The target was a DUF551 domain-containing protein from Alphaproteobacteria.

Target sequence: MWQRASTAPFDRDLELAVIDADGEHALVFPCRHILNGWMNAMTRERLDVQPTHWRPWDERHQPLG

Starting antibody Fv, with VH and VL each numbered sequentially: VH: QVQLVQSGAEVKKPGSSVKVSCKASGYTFNLYIISWVRQAPGQGLEYLGYIIPLVSQANYNDKFKGRVTITADKSTSTAYMELSSLRSEDTAVYYCARNPMASDSNGIDVWGQGTMVTVSS VL: DVVMTQSPLSLPVTLGQPASISCRSSQSLVDSRGNTYLYWFQQRPGQSPRRLIYKASKRSSGVPDRFSGSGSGTDFTLKISRVEAEDVGVYYCMQHLRSPATFGQGTKLEIK

Backbone model:
């Protein structure tokens, strides 16, 4: 289900996660792959995060309401 | 070990403001959400709102919209809650709490020790 | 807002006997992926709350197995199979599928 961040496409909204020894830390908003980084798809601001994994954003997924 | 350590008790006059700090340690601050919850004496728990420190995005319970401001300082791993135009019914213990950003869970998992805020003339 | 209704609000229990607390939500707490966003907290006298149960039925680390959660959709139950003296306190259910997060009124458990 999760795929490595290095395979992330540029053409769709993504769910991004940092998966580490403390667990899965999934961002709660849709994201985009951009040149040399990632951005919040809603605000178009660059994210200061280094995700390890991605999967397609499910439009029905609305964590935190 | 994960800790949330809050600032000390406050006594305030009606109409003033209070700002409570919540210093996080033992985990990667940007990968979690900070929530704020209060409890009036002898009463239940009431949710104020949260902040996502990674993007400085806050969300507020509409009951408190306009009076509450939640912020975070990533460089010090500290969250803040400010409540303005204080009234006697704002007398409560104020808690910060941590929420995971896991895809299948977002419930509070760790609570701070609480900060008593007393509003009296 | 999602309304969370607990019953009973006061629960006197004989030491060593089972206890059961009901929590009902005004809306389903299941998301499109089938995850349930219902949590139980215990607040002992004079202490901060601590999480007992997440995802309706999963015990948090360090929580004794005499605590169990069950339910789905809108009806949920916390059970204590054998009440011990340290279980005295107030128990809250909470949802955070919809913002704002909302809590039940609390159930005060005490030994009679």
């Amino acid at each position: 289900m999760w795929q490595r961040a290095s395979t992330a496409p540029f053409d769709r909204d993504l769910e991004l996660a940092v998966i580490d020894a403390d667990g899965e830390h999934a961002l709660v908003f849709p994201c985009r792959h951009i040149l040399n980084g990632w951005m919040n798809a809603m605000t178009r601001e660059r994210l200061d995060v280094q995700p390890t994994h991605w999967r397609p954003w499910d439009e029905r997924h609305q964590p935190l309401g | 070990q994960v800790q949330l350590v809050q600032s000390g008790a406050e006594v305030k006059k009606p109409g003033s403001s209070v700002k409570v700090s919540c210093k996080a340690s033992g985990y990667t601050f940007n990968l979690y959400i900070i929530s704020w919850v209060r409890q009036a004496p002898g009463q239940g728990l009431e949710y104020l709102g949260y902040i996502i420190p990674l993007v400085s995005q806050a969300n507020y319970n509409d009951k408190f919209k306009g009076r509450v401001t939640i912020t975070a300082d990533k460089s010090t791993s500290t969250a803040y809650m400010e409540l303005s135009s204080l009234r006697s019914e704002d007398t409560a213990v104020y808690y910060c709490a941590r929420n995971p950003m896991a895809s299948d869970s977002n419930g509070i998992d760790v609570w701070g020790q609480g900060t008593m805020v007393t509003v009296s003339s | 807002d999602v309304v969370m209704t607990q019953s009973p609000l006061s629960l006197p229990v004989t030491l060593g006997q089972p206890a059961s607390i009901s929590c009902r939500s005004s809306q389903s707490l299941v998301d499109s992926r089938g995850n349930t966003y219902l949590y139980w907290f215990q607040q002992r006298p004079g202490q901060s709350p601590r999480r007992l149960i997440y995802k309706a039925s999963k015990r948090s680390s360090g929580v004794p197995d005499r605590f169990s959660g069950s339910g789905s959709g809108t009806d949920f139950t916390l059970k204590i199979s054998r009440v011990e003296a340290e279980d005295v306190g107030v128990y809250y259910c909470m949802q955070h599928l919809r913002s704002p997060a909302t809590f039940g009124q609390g159930t005060k458990l005490e030994i009679k």

All structures and binding outcomes described here were predicted by computation, and none was measured.

The first design made the substitution A102S in VH CDR-H3, where Ala102 only grazed target Glu24 and Ala26. When binding was evaluated, the substitution was predicted to help. Ser102 stayed just as loosely in touch with the same residues, so the contacts did not explain the gain, although a small polar side chain may have suited this loop better. A102S was carried forward into the parent sequence, the best design so far.

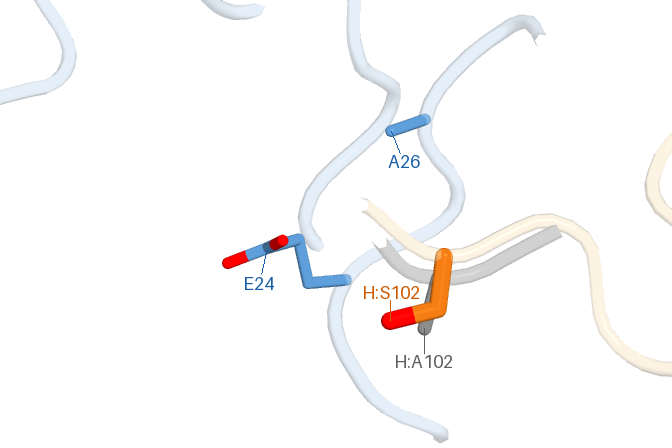
VH A102S near target Glu24 and Ala26, with the old side chain gray, the new one orange and target residues blue. Throughout, dashed lines are the polar contacts of just the one model drawn; only those that persist from model to model count as bonds in the text.

In VL CDR-L3, S99W replaced a serine that hydrogen-bonded to the backbone of target Leu64. Predicted affinity for the target worsened sharply. The complex could not be modelled with confidence, leaving no new contacts to interpret. Plausibly, the bulky indole could neither fit the serine's space nor reproduce the bond made by its hydroxyl.

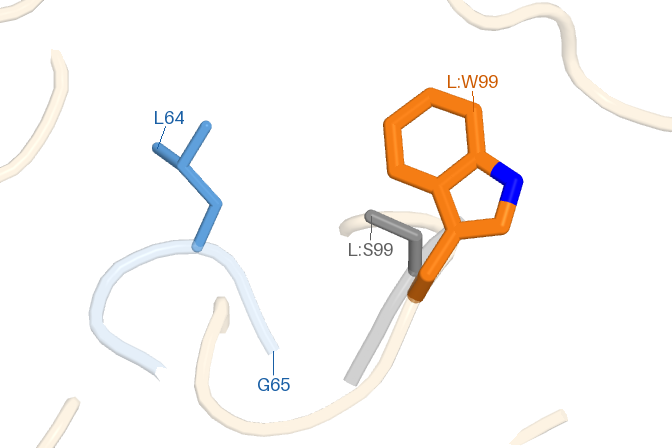
VL S99W, shown with target Leu64 and Gly65.

VH Ser103, in CDR-H3, hydrogen-bonded to target Glu24 through both its backbone and its side chain, and S103P put proline there. Against the parent sequence, modelled binding was far weaker. Pro103 rested on target Ala26 and His61 without bonding to Glu24, and VL Leu97 lost its backbone hydrogen bond with target Gly65. Proline has neither an amide hydrogen nor a hydroxyl, which probably left it nothing to offer the carboxylate.

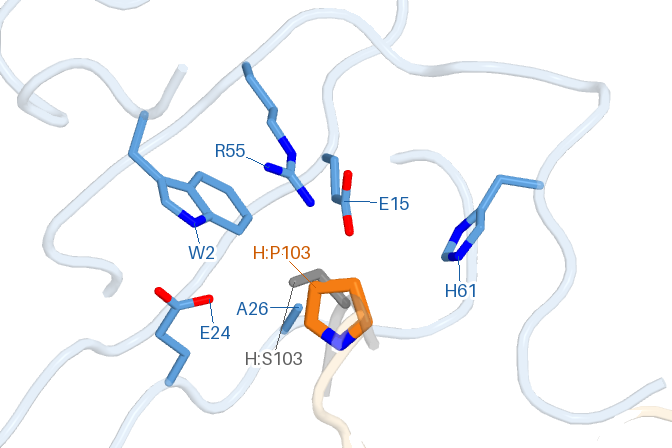
VH S103P among target Glu24, Ala26, Arg55 and His61.

Y50I, in VH CDR-H2, exchanged a tyrosine lying against target Leu64 for isoleucine. The computed binding call was a large loss. No reliable placement of the antibody emerged, so any explanation was tentative. Isoleucine is hydrophobic, but its shorter, branched side chain may have been a poor substitute for the broad face of an aromatic ring.

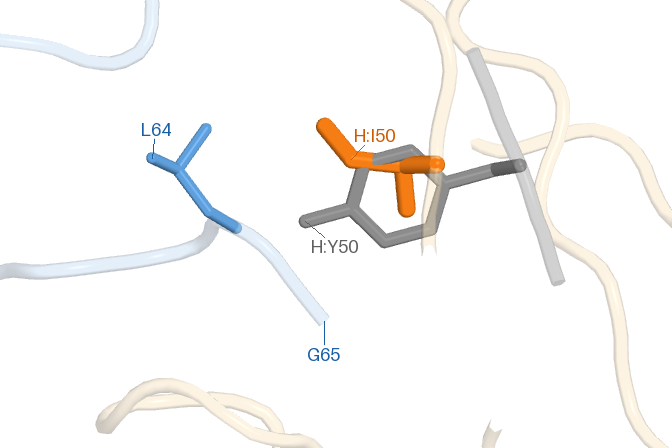
VH Y50I, shown with target Leu64 and Gly65.

The next design carried S32V in VL CDR-L1, where Ser32 made only glancing contact with target Asp58, Arg60 and His61. In this binder, the substitution boosted predicted binding. Val32 settled against target Arg60. Arginine has a stretch of nonpolar carbons beneath its charged tip, and valine may have matched that surface better than serine had. S32V joined A102S in the parent sequence.

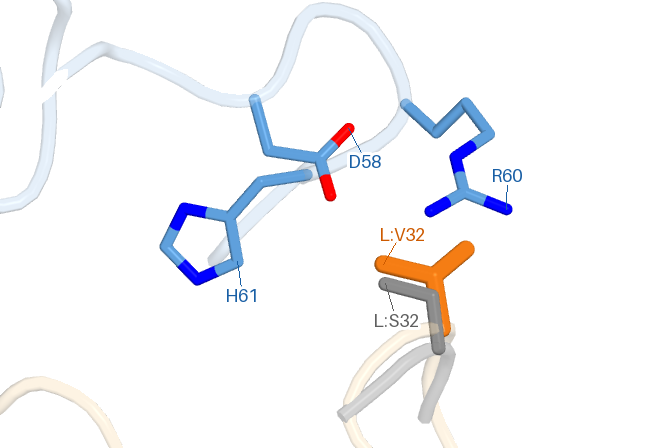
VL S32V beside target Asp58, Arg60 and His61.

VH S103Y placed tyrosine at the CDR-H3 serine, which in this parent sequence hydrogen-bonded to target Arg55 as well as Glu24. Following the substitution, the antibody was expected to bind much less tightly. Tyr103 leaned on Glu24 but made none of those hydrogen bonds, and VH Leu54 lost contact with target Val49. Tyrosine kept a hydroxyl, but probably held it too far from the backbone to serve the same partners.

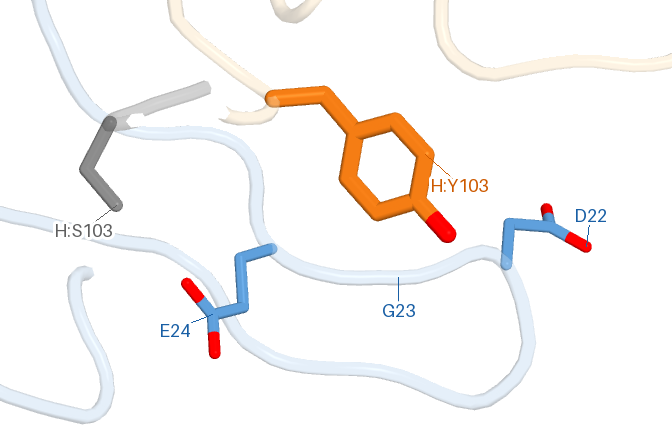
VH S103Y near target Asp22, Gly23 and Glu24, with the earlier binder superimposed on the new pose.

At the same VH position, S103D exchanged the serine bonded to target Glu24 and Arg55 for a short acidic residue. Evaluation predicted that this hurt binding badly. Asp103 formed a salt bridge with Arg55, but it also sat close to the negative charge of target Glu15 and no longer bonded to Glu24. In such an acidic neighbourhood, the new salt bridge apparently could not pay for the repulsion and the missing hydrogen bonds.

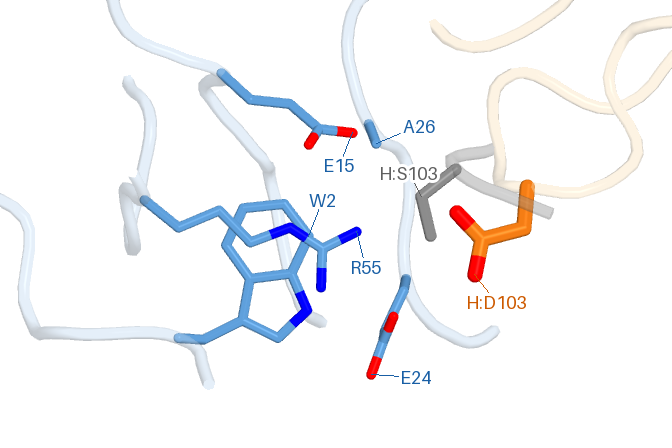
VH S103D among target Glu15, Glu24 and Arg55.

VH Asn30, in CDR-H1, had no consistent contact with the target, and N30K made it a lysine. Modelled affinity improved. Lys30 formed a salt bridge with target Asp48 and hydrogen-bonded to that residue's backbone. The long, flexible, positively charged side chain probably spanned a gap that asparagine could not cross. N30K was added to the parent sequence.

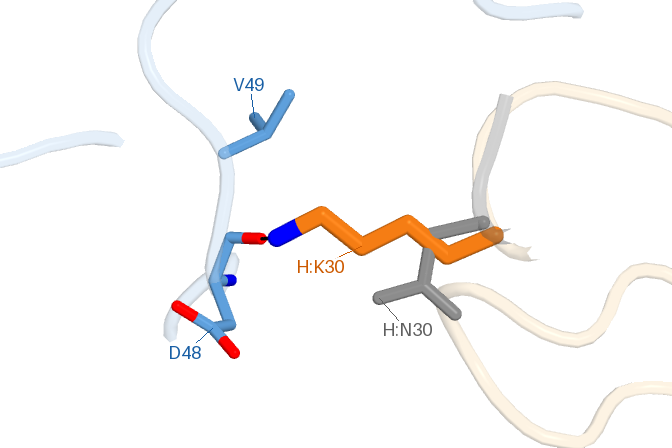
VH N30K beside target Asp48 and Val49.

M101L altered VH Met101 in CDR-H3, which shared a backbone hydrogen bond with target Ala26 and lay against target Leu27 and Val28. Compared with the parent sequence, this design was predicted to bind far more weakly. Leu101 kept all of those interactions, and VL Val32 even gained contact with target His61, so the contacts did not account for the loss. One possibility was that flexible, unbranched methionine fitted the surface more comfortably than leucine.

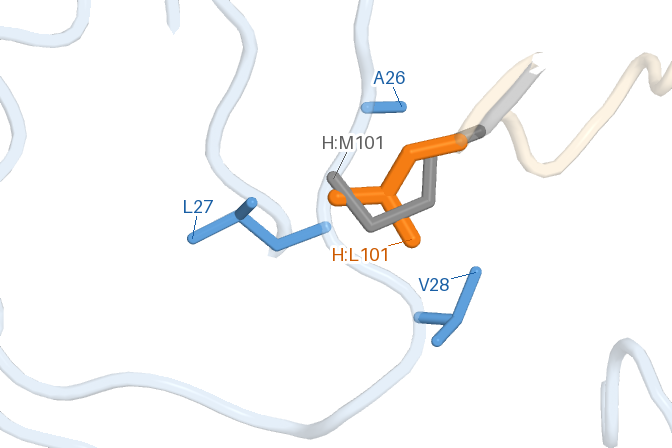
VH M101L alongside target Ala26, Leu27 and Val28.

In VH CDR-H2, I52Y enlarged an isoleucine that only brushed target Val28. The predicted effect on binding was a heavy loss. Tyr52 did pack against Val28, but its neighbours changed partners: VH Met101 gave up target Leu27 and picked up Leu64, while VH Leu54 lost target Val49. The ring may have made its own contact by crowding the surrounding hydrophobic residues.

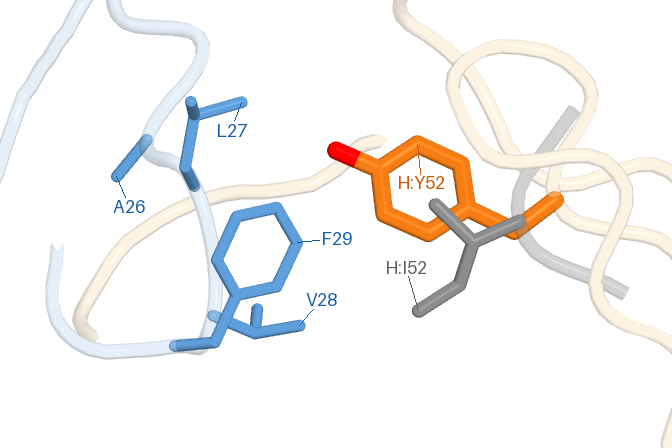
VH I52Y near target Ala26, Leu27, Val28 and Phe29.

Further along VH CDR-H2, V55L added one carbon to a valine that rested on target Phe29. In this binder, the substitution greatly reduced computed binding. Leu55 still rested on Phe29, and the contacts offered no clear cause. Valine branches closer to the backbone than leucine does, so its compact shape may have suited the loop or the available space.

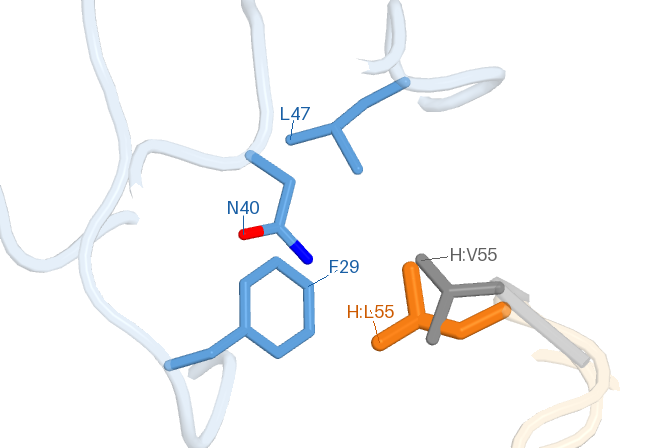
VH V55L with target Phe29, Asn40 and Leu47.

VL S99T put threonine in place of the CDR-L3 serine that hydrogen-bonded to the backbone of target Leu64. After this change, the antibody was expected to bind about as tightly as the parent sequence. Thr99 made the same hydrogen bond. Taken with the tryptophan result, this suggested that the position suited a small hydroxyl-bearing residue, with an extra methyl group tolerated but unrewarded. The parent sequence kept serine.

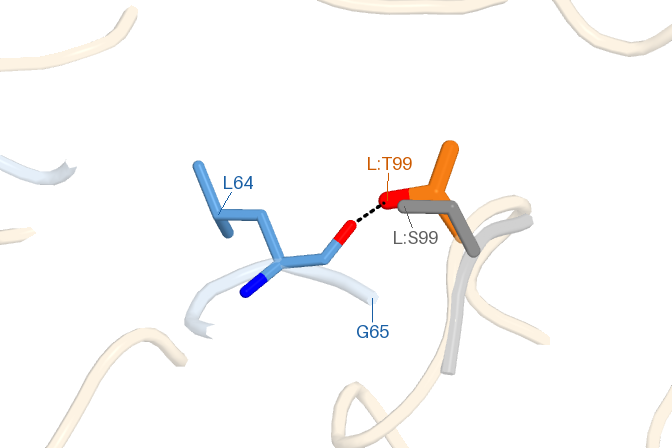
VL S99T beside target Leu64 and Gly65.

VH Leu54, in CDR-H2, sat against target Leu27 and Val49, and L54W replaced it with tryptophan. Predicted affinity fell steeply. Trp54 kept those partners and also reached target Val18 and Pro51, while VH Gln57 and Met101 gained packing of their own. However, VH Lys30 lost its salt bridge and hydrogen bond to target Asp48, and VH Ile33 came away from target Leu64. Accommodating the indole seemed to cost more elsewhere than the extra packing returned.

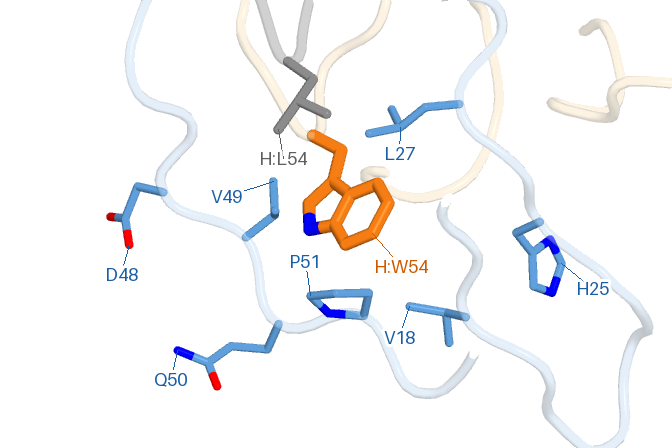
VH L54W among target Val18, Leu27, Asp48, Val49 and Pro51.

P100R introduced arginine into VH CDR-H3 at a proline with no persistent target contact. Modelled binding was stronger than for the parent sequence. Arg100 only skimmed target Asp22, Gly23 and Glu24 and formed no steady salt bridge, so direct contacts explained little. A positive charge near this acidic stretch may have supplied longer-range attraction, or removing proline may have relaxed the loop. P100R was carried forward.

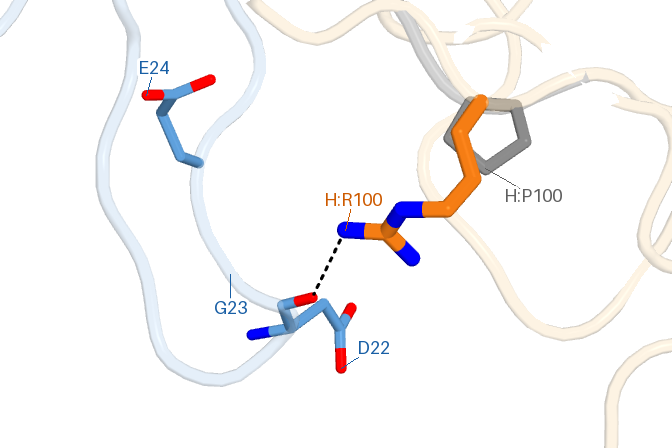
VH P100R near target Asp22, Gly23 and Glu24.

In VL CDR-L1, R33L replaced an arginine with mixed surroundings. Arg33 formed a salt bridge with target Glu15 and both hydrogen-bonded to and packed against target His61, but it also lay near the like charge of target Arg55. On evaluation, the substitution was predicted to hurt binding. Leu33 retained only the packing with His61, while the backbone of VH Ser103 gained a hydrogen bond to that histidine. The arginine's polar interactions were apparently worth more than relief from its repulsion.

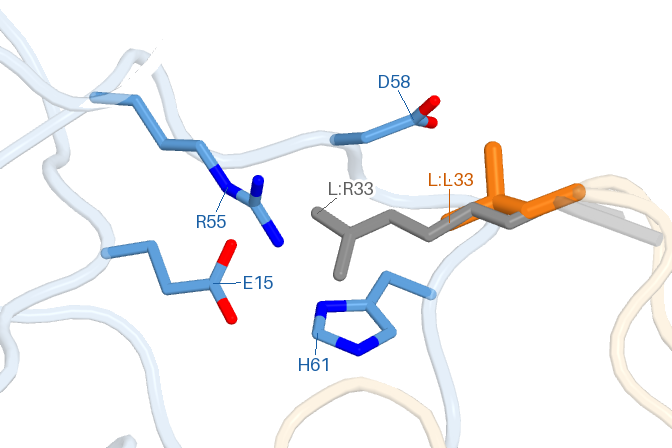
VL R33L with target Glu15, Arg55, Asp58 and His61.

VH Y50V placed valine at the CDR-H2 tyrosine that lay against target Leu64. The computed call against the target was a large loss. Val50 touched target Leu64 and Gly65, but the antibody shifted its position. VH Tyr47, Ile52 and Arg100 gained packing, while VH Ser103 lost its hydrogen bonds to target Glu24 and VL Arg33 lost its salt bridge to target Glu15. Together with Y50I, this suggested that the tyrosine helped seat the target so that polar partners elsewhere could meet.

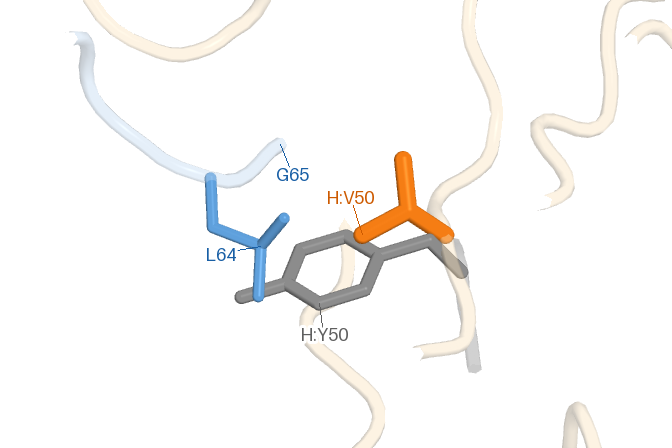
VH Y50V beside target Leu64 and Gly65.

The best design overall combined VH N30K, P100R and A102S with VL S32V. Its predicted binding was far better than that of the starting antibody, and its interface was modelled with confidence.

Final sequence: VH: QVQLVQSGAEVKKPGSSVKVSCKASGYTFKLYIISWVRQAPGQGLEYLGYIIPLVSQANYNDKFKGRVTITADKSTSTAYMELSSLRSEDTAVYYCARNRMSSDSNGIDVWGQGTMVTVSS VL: DVVMTQSPLSLPVTLGQPASISCRSSQSLVDVRGNTYLYWFQQRPGQSPRRLIYKASKRSSGVPDRFSGSGSGTDFTLKISRVEAEDVGVYYCMQHLRSPATFGQGTKLEIK

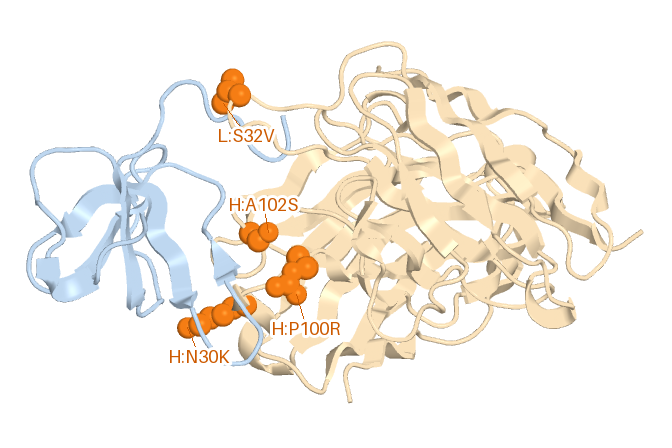
The whole final complex, with the target pale blue, the binder pale orange and side chains that differ from the start as orange spheres.

For this target, the predictions favored closely fitted hydrophobic contacts. VH Met101 lay on target Leu27 and Val28 with its backbone bonded to Ala26, VH Leu54 met target Leu27 and Val49, and VH Val55 met target Phe29. VH Leu31 and Tyr32, which were not varied, covered target His25. Around target Leu64, the preference was for tyrosine at VH 50 and serine or threonine at VL 99, with further contact from VH Asn106 and VL His96.

Among the polar positions, the predictions favored serine at VH 103 for target Glu24 and Arg55, and positive charges near the target's acidic residues: VH Lys30 at Asp48, VL Arg33 at Glu15 and, more loosely, VH Arg100 near Asp22 and Glu24. They also preferred valine at VL 32, against target Arg60, and serine at VH 102.

The predictions argued against large aromatics at VH 52, 54 and 103 or VL 99, proline or aspartate at VH 103, smaller aliphatic residues at VH 50, and leucine at VL 33. Even conservative changes to leucine at VH 55 and 101 were costly. Every predicted gain came from a position that had previously made little or no contact, so the favored approach was to preserve the well-seated residues and adjust their loosely engaged neighbours.